# Designing a minibinder for a nuclear transport factor 2 family protein

The target was a bacterial protein of the nuclear transport factor 2 family.

Target sequence: MNEINTISDDLVKIENIIRIYLDLLYKGNVDLIKSVFHQEATVSSISDGKIISINMEGFRKRVATRESPESISETRHDKIILIDISSPTTAIAKVECMILKNHYTDYLSFIKVSEKWGIISKVFHMSHGA

Starting binder: MEKYTKEELERALEEFLEESSSGSGYRVTVSPDLLAFRAVLEIIEEEGLEEVSVEELRRILEEAFERRPELKQVAKEETVMEKFLKELEKVKQ

Backbone model:
């Protein structure tokens, strides 16, 4: 009973974080990173058979130095595929977006620390567009 | 001309959320259809509506998709509407 209301509140917060996350990628707005990512978060992928993992400083630099999709008026193709909340402190989401004609699938992990939800891990795959 | 109150829509969302939960644990898997339902309720609250007809509910869902293109890409209006009405039928019982 109280769990359903609390889950609904957590869902609102997590969904809002995802929407801001998608906006920061589209706009290239590094000022939004701290509003959605935990400072200890990592971003990981595999490239040429190697694990690539960067911290928030590395992620900020990557976003700041990349031409933003907004700057070239790229059409947005964002998708929220799934949100799964497993406890009052832990959740995941699967999202998709297009950035500079490349298709991204992001697995986002969330933790709540001191009543604040944030992304603690992004693991993604990118495939080149046509 | 059937109308649904804000309270009935809120109870229908709770029913949908309970159906998406596993047992008594703090666990839920949320689909784009459920997120669309929540987006509709947000607009109803924002506009101060006390009741809506089926046609108004459809208009509001279209508005929700315009505000939420990331849901529009994965949720279909007719499927979401069918889910709304199914959950509302349970609540009116």
């Amino acid at each position: 009973m109280n769990e359903i209301n609390t889950i609904s509140d957590d869902l609102v917060k997590i969904e809002n974080i995802i929407r801001i996350y998608l906006d920061l990628l589209y706009k290239g707005n590094v000022d939004l990173i701290k509003s959605v990512f935990h400072q200890e978060a990592t971003v990981s992928s595999i490239s040429d058979g190697k694990i690539i993992s960067i911290n928030m400083e590395g992620f900020r630099k990557r976003v700041a130095t990349r031409e933003s999709p907004e700057s070239i008026s790229e059409t947005r193709h964002d998708k929220i595929i799934l949100i799964d909340i497993s406890s009052p402190t832990t959740a995941i989401a699967k999202v998709e977006c297009m950035i500079l004609k490349n298709h991204y699938t992001d697995y986002l992990s969330f933790i709540k620390v001191s009543e604040k939800w944030g992304i603690i891990s992004k693991v993604f795959h990118m495939s080149h567009g046509a | 001309m059937e109308k649904y109150t804000k309270e009935e829509l809120e109870r229908a969302l709770e029913e949908f959320l309970e159906e998406s939960s596993s047992g008594s644990g703090y666990r839920v898997t949320v689909s784009p259809d459920l997120l669309a339902f929540r987006a509709v309720l947000e607009i109803i609250e924002e506009e101060g509506l006390e009741e809506v007809s089926v046609e108004e509910l459809r208009r509001i869902l279209e508005e929700a998709f315009e505000r939420r293109p990331e849901l529009k890409q994965v949720a279909k209006e007719e499927t979401v509407m069918e889910k709304f009405l199914k959950e509302l039928e349970k609540v009116k019982q």

Every structure and effect described here was computed, not measured.

Step 1. There was reason to expect that R68Q would make binding far weaker. In the starting design, the binder's loop residue Arg68 formed a salt bridge with target Glu15 and lay against target Arg19, despite their like charges. With glutamine, the binder could not be placed reliably. Glutamine is shorter and uncharged, so losing the salt bridge was a likely cause. The starting design remained the parent, the best design so far and the basis for the next step.

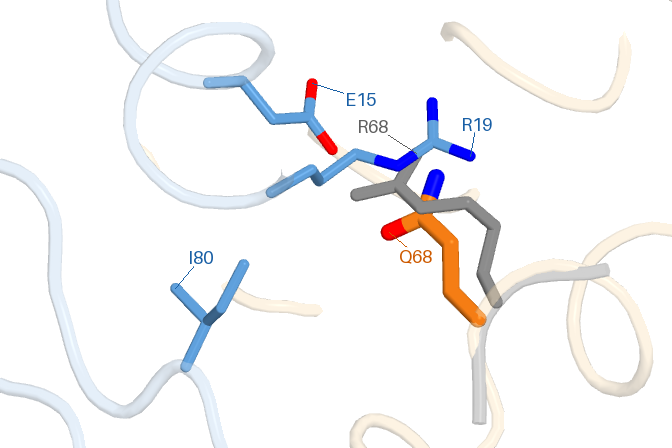
R68Q near target Glu15, Arg19 and Ile80, with the old side chain in gray, the new one in orange and target residues in blue. These views use one predicted model apiece and draw its polar contacts as dashes; the text goes by what most predictions agree on, which may be fewer bonds.

Step 2. I'd call E70Y a winner for predicted binding. The binder's loop residue Glu70 had formed a salt bridge with target Arg19, rested against Asp78, Lys79 and Ile80, and shared a backbone hydrogen bond with Ile80. Tyrosine gave up the salt bridge but kept the rest, lay against target Glu15 and Arg19, and hydrogen-bonded to Glu15. Binder Arg68 stopped packing against Arg19. A broad ring with a polar tip apparently suited this patch better than a carboxylate, and E70Y was carried forward.

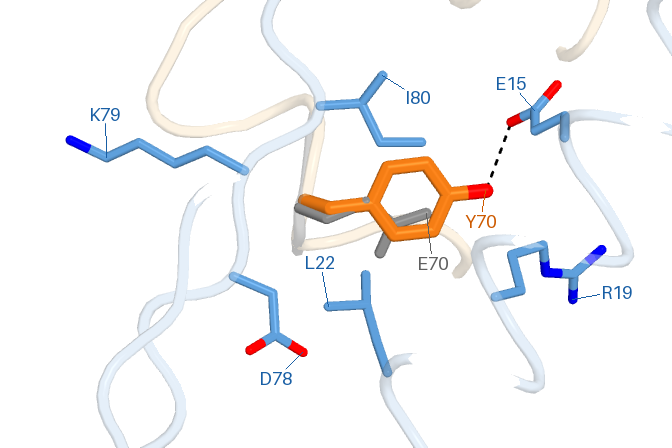
E70Y among target Glu15, Arg19, Leu22, Asp78, Lys79 and Ile80.

Step 3. L35F seemed to diminish modelled affinity severely. Leu35, on the binder's second helix, had nestled against target Leu11, Ile80 and Ile83. Phenylalanine is also hydrophobic, yet it left no trustworthy model of the complex. Its larger, rigid ring may not have fitted the space that leucine filled. The parent kept Leu35.

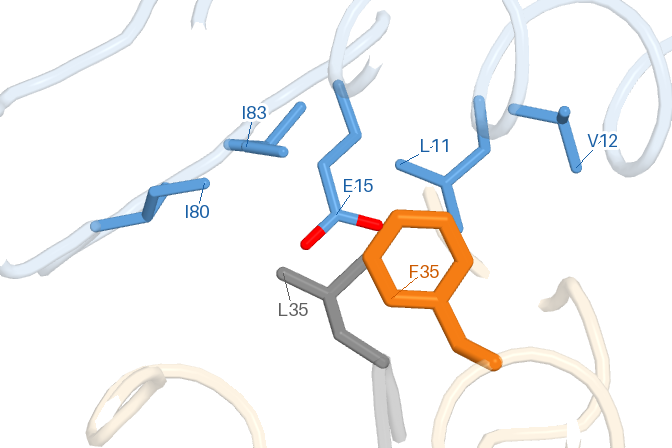
L35F beside target Leu11, Val12, Glu15, Ile80 and Ile83.

Step 4. R68E could be expected to make binding much weaker. Binder Arg68 sat between an attractive partner, target Glu15, and a like charge, target Arg19, so either sign of charge had a possible partner. With glutamate, however, the binder's position became uncertain. Together with the glutamine result, this suggested that pairing with Glu15 mattered more than relieving the repulsion from Arg19. Arg68 stayed.

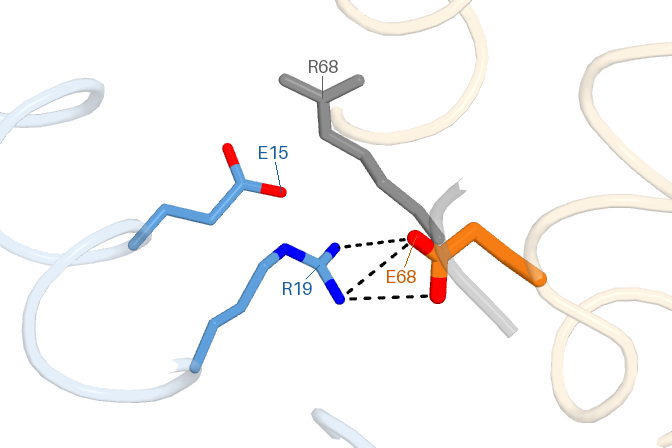
R68E next to target Glu15 and Arg19.

Step 5. I'd count L13F as a predicted winner for binding. Leu13, on the binder's first helix, had no consistent contact with the target, and phenylalanine only grazed target Ser8. Elsewhere, binder Leu17 gained a contact with target Ile7, and the backbone of binder Tyr26 gained a hydrogen bond to target Glu3. The larger side chain may have helped indirectly by adjusting how its neighbours sat. This design became the parent.

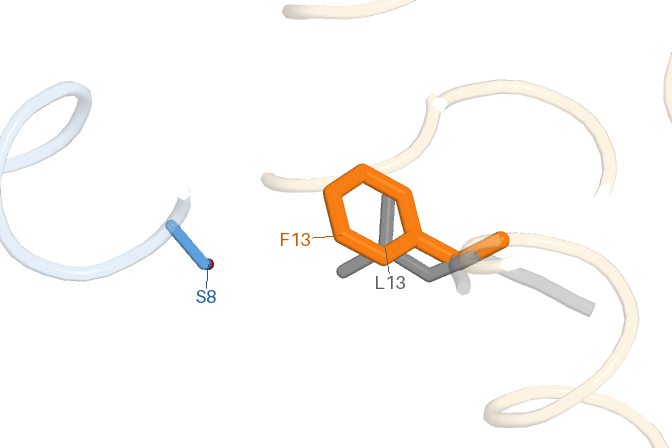
L13F with target Ser8.

Step 6. T29I/Y70F appeared to cut predicted affinity sharply. Each replacement removed a hydrogen-bonding hydroxyl from the binder: Thr29, on the strand, had bonded to target Asp84, and Tyr70 to target Glu15. The variant had no dependable placement on the target. Leaving those carboxylates without their partners was a plausible cost, but the pair could not show which loss mattered more. Neither replacement was kept.

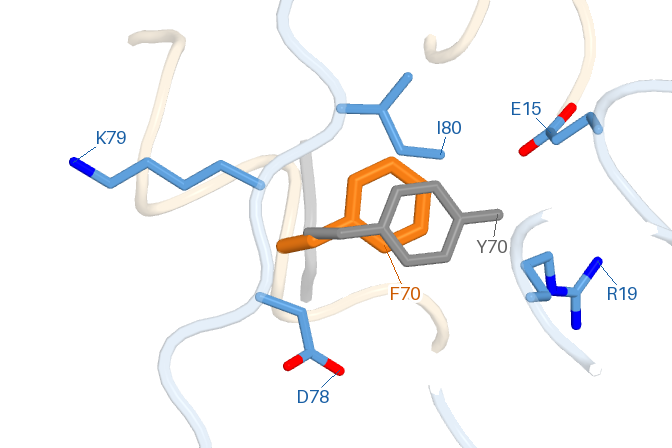
Y70F among target Glu15, Arg19, Asp78, Lys79 and Ile80.

Step 7. There were grounds to expect far weaker binding from Y26A/R38E. The binder's loop residue Tyr26 had touched target Glu3, Thr6, Ile7, Ile85, Ser87 and Pro88, with side-chain hydrogen bonds to Asp10 and the backbone of Thr6. Arg38, on the second helix, only brushed target Ser8 and Val12 in this parent. No convincing complex emerged for the variant. Losing the tyrosine was the obvious suspect, though a new negative charge near target Glu15 could also have hurt. The parent stood.

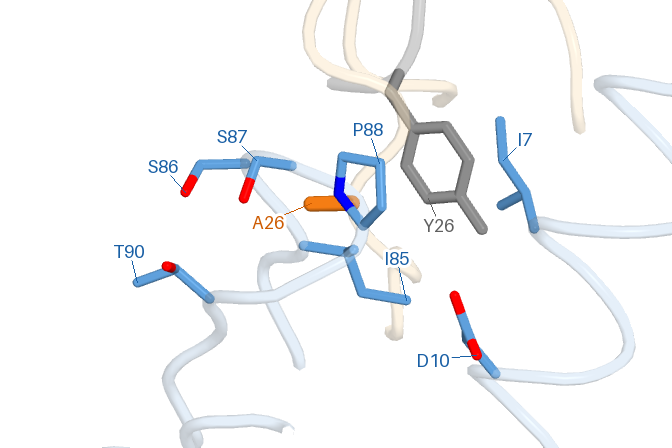
Y26A with nearby target residues including Ile7, Asp10, Ile85, Ser87 and Pro88.

Step 8. I'd call P32I a heavy loser for computed binding. Pro32, early in the binder's second helix, had rested on target Ile81. Isoleucine touched target Ile80 instead, and the backbone hydrogen bond between binder Tyr70 and Ile80 disappeared. Proline's compact ring restricts the backbone, and it may have held a local shape on which nearby contacts depended. Pro32 was retained.

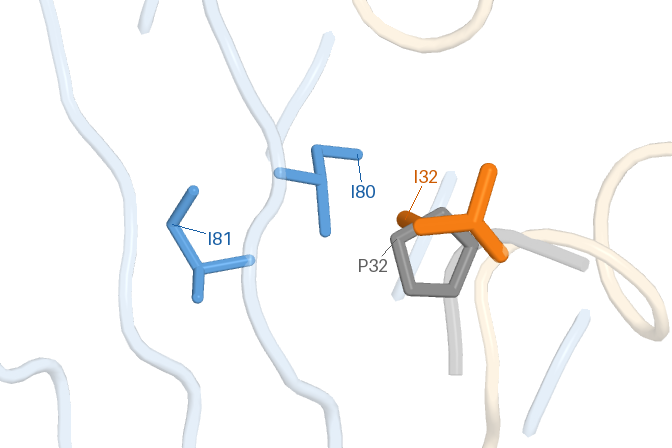
P32I beside target Ile80 and Ile81.

Step 9. V74K seemed to lower predicted affinity. The binder's loop residue Val74 had leaned on target Lys79, whereas lysine found no lasting contact, perhaps because the two positive charges repelled each other. Binder Leu35 gained a contact with target Glu15, but Leu17 lost target Ile7, Pro32 lost target Ile81, and Tyr26 lost its hydrogen bond to target Glu3. The replacement was dropped.

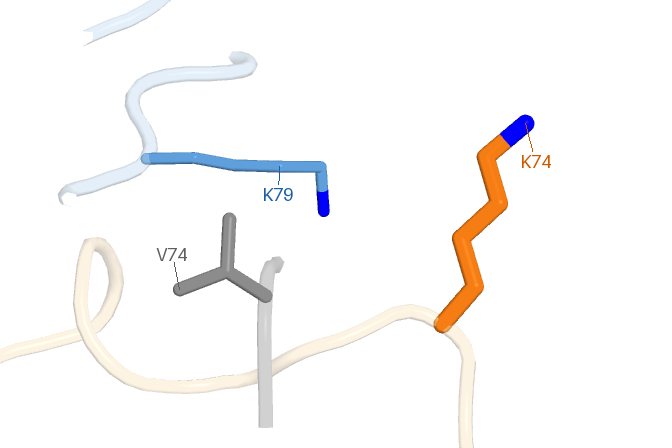
V74K with target Lys79.

Step 10. There was reason to expect weaker binding with L17V. From the binder's first helix, Leu17 had reached both Ile4 and Ile7 of the target. The shorter valine reached only Ile4, and the hydrogen bond from binder Tyr26 to target Glu3 was also lost. Reduced hydrophobic coverage was a likely explanation, and valine is generally less comfortable in a helix. The parent kept leucine.

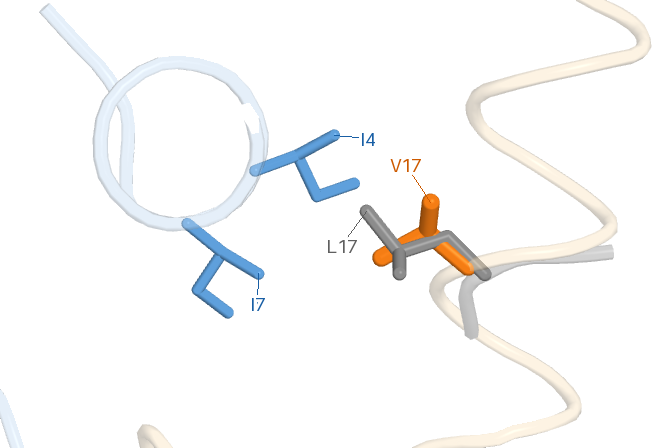
L17V next to target Ile4 and Ile7.

Step 11. I'd call E14D neutral for predicted binding. Glu14, on the binder's first helix, had lain against target Ile4, and aspartate did the same with one carbon fewer. The backbone of binder Tyr26 again lost its hydrogen bond to target Glu3. That it could vanish without a clear penalty suggested this bond contributed little. The parent was unchanged.

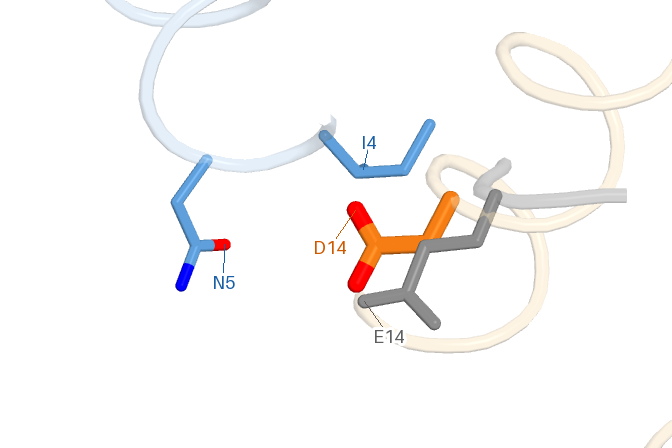
E14D beside target Ile4 and Asn5.

Step 12. P32D/Q73A seemed to diminish computed affinity greatly. Aspartate lost the proline's contact with target Ile81 and only skimmed Ile80, while alanine at loop position 73 still touched target Lys79, as glutamine had. Binder Val30 lost its packing against target Ile83, although Leu35 gained a contact with target Glu15. Given step 8, removing the proline was the likelier cause, but Q73A was never tested alone. Both were discarded.

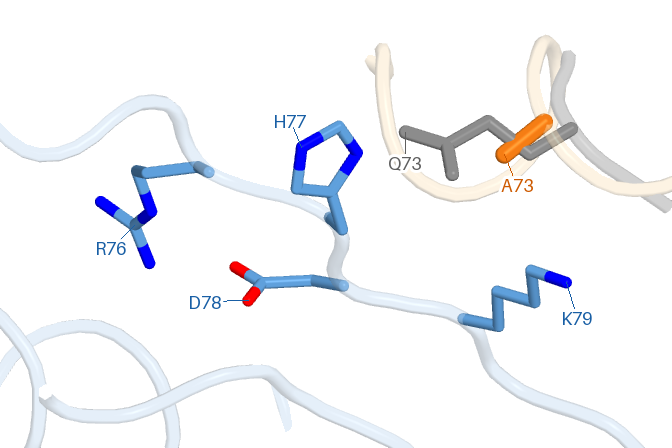
Q73A near target Arg76, His77, Asp78 and Lys79.

Step 13. Y26R/V28R could be expected to weaken binding drastically. Along with the many contacts of Tyr26, the parent had Val28 on its strand, packed against target Ile85 and joined to it by a backbone hydrogen bond. The variant sat differently on the target, with Arg26 making no stable contact and Arg28 just reaching target Ile4 and Asn5. Two long, charged side chains probably suited the surface around target Ile7 and Ile85 poorly. The parent stayed as it was.

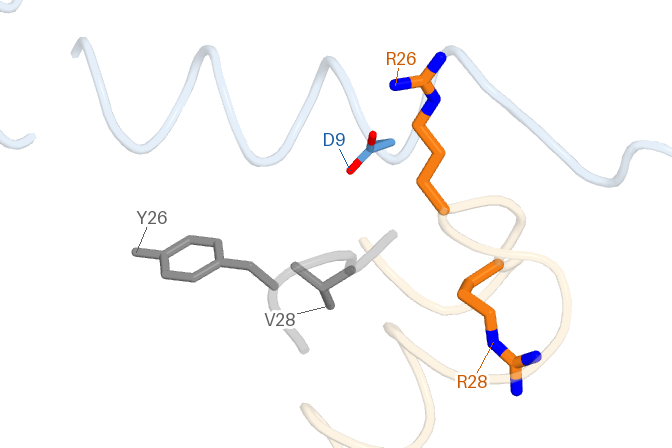
Y26R/V28R with target Asp9.

Step 14. I'd pick F65L/Q73E as a winner for modelled binding. Glutamate at binder position 73 kept glutamine's packing against target Lys79 and added a salt bridge to it. Position 65, on the third helix, had no regular target contact as either phenylalanine or leucine. The new charge pair offered the simplest explanation, although an effect of Leu65 within the binder could not be excluded. Both replacements entered the parent.

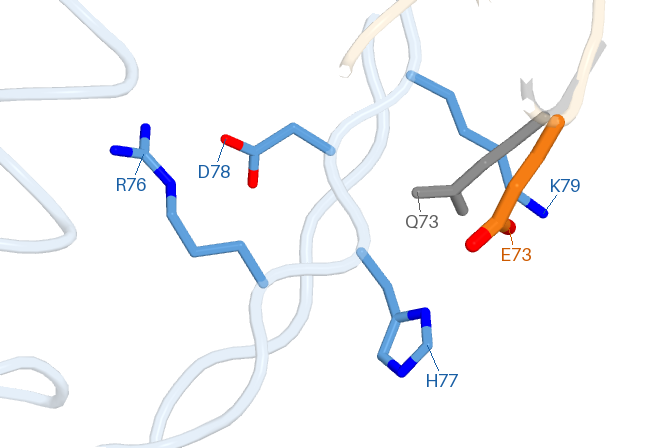
Q73E near target Arg76, His77, Asp78 and Lys79.

Step 15. F37M seemed to leave predicted affinity intact. Position 37 lay on the binder's second helix, like Leu35, but neither phenylalanine nor methionine there engaged the target consistently. Exchanging one hydrophobic side chain for another away from the contact surface apparently mattered little. The parent kept Phe37.

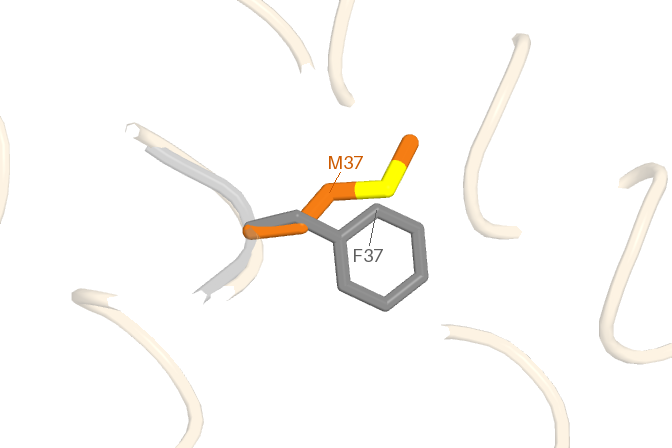
F37M, with no target residue close enough to be drawn.

Step 16. There was reason to expect that G25E/V28A would make binding neither stronger nor weaker. The binder's loop residue Gly25 had lightly touched target Glu3, and glutamate instead grazed target Ile7. Alanine lost valine's packing against target Ile7 and Ile85 but preserved the backbone hydrogen bond with Ile85. The backbone may thus have mattered more than side-chain bulk at position 28, unless the two replacements offset each other. Neither was adopted.

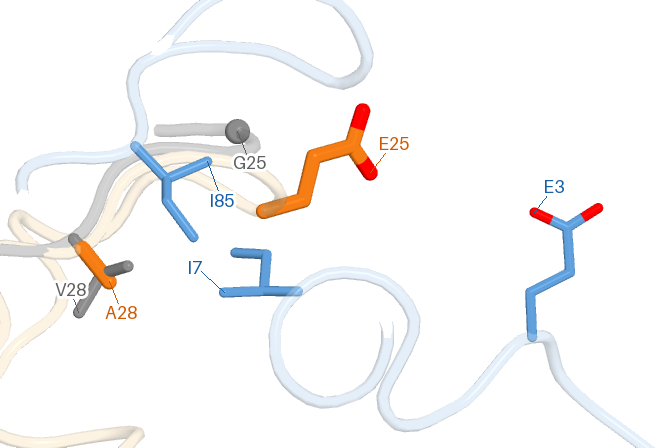
G25E/V28A among target Glu3, Ile7 and Ile85.

Step 17. I'd rate K3R neutral for computed binding. Lys3 sat in a loop near the binder's amino terminus and had no persistent contact with the target. Arginine kept the positive charge and likewise found no partner, consistent with the lack of an effect. Lys3 remained.

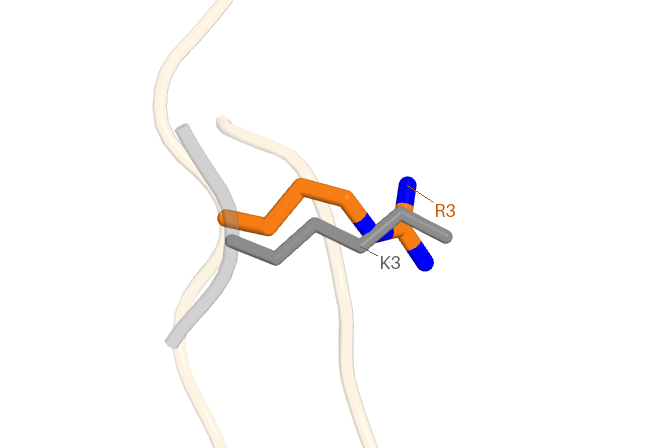
K3R, with no target residue near enough to be shown.

Step 18. G25R appeared to reduce modelled affinity. Where binder Gly25 had only brushed target Glu3, arginine lay against it and formed a salt bridge. These contacts did not explain the decline, a reminder that an added salt bridge need not improve a design. The replacement was not kept.

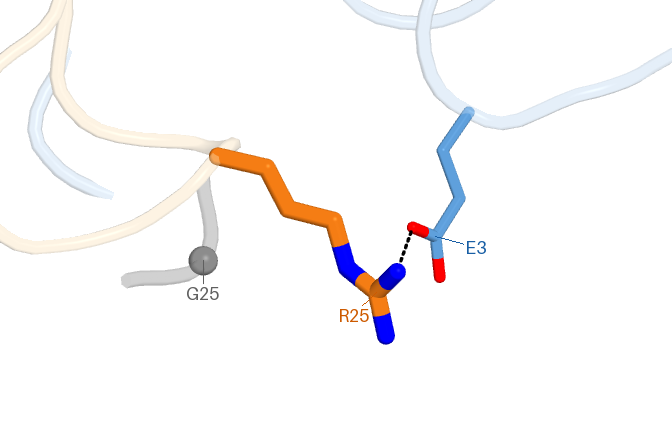
G25R beside target Glu3.

The best design overall came from step 14 and carried L13F/F65L/E70Y/Q73E. It was predicted to bind far better than the starting design, and its interface was modelled with confidence.

Final binder: MEKYTKEELERAFEEFLEESSSGSGYRVTVSPDLLAFRAVLEIIEEEGLEEVSVEELRRILEEALERRPYLKEVAKEETVMEKFLKELEKVKQ

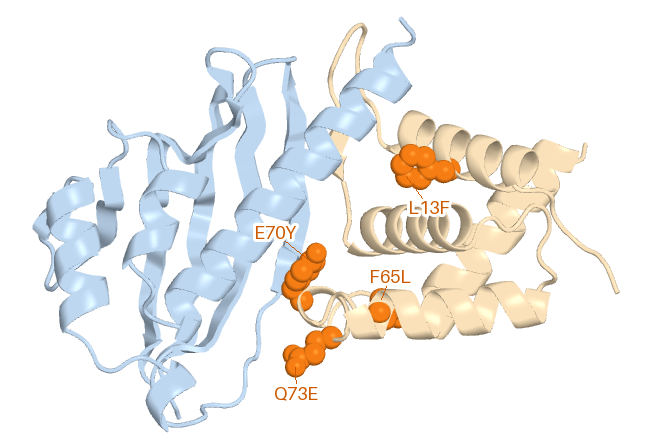
The whole final complex, with the target in pale blue, the binder in pale orange and the side chains that differ from the start as orange spheres.

The predictions favored a binder whose short strand paired with the target's, through backbone hydrogen bonds from Val28 to target Ile85 and from Val30 to target Ile83. Just before that strand, Tyr26 fitted between the target's helix and its Ile85 to Pro88 stretch while bonding to target Asp10, and on the strand Thr29 offered a hydroxyl to target Asp84. Both looked worth keeping, though they were changed only in pairs. The preferred hydrophobic side chains had particular shapes: leucine at binder position 17 to span target Ile4 and Ile7, proline at 32 against target Ile81, and leucine at 35 against target Leu11, Ile80 and Ile83. Phenylalanine at 13 helped from the edge.

On the charged side of the site, the predictions favored arginine at binder position 68 and tyrosine at 70, both engaging target Glu15, which also paired with binder Arg38 in the final design. Target Lys79 was best served by valine at 74 and, probably, glutamate at 73. The changes to avoid were removing the positive charge at 68, replacing Pro32, putting a bulky ring at 35, shortening Leu17, and adding positive side chains at 25, at 74, or at 26 and 28 together.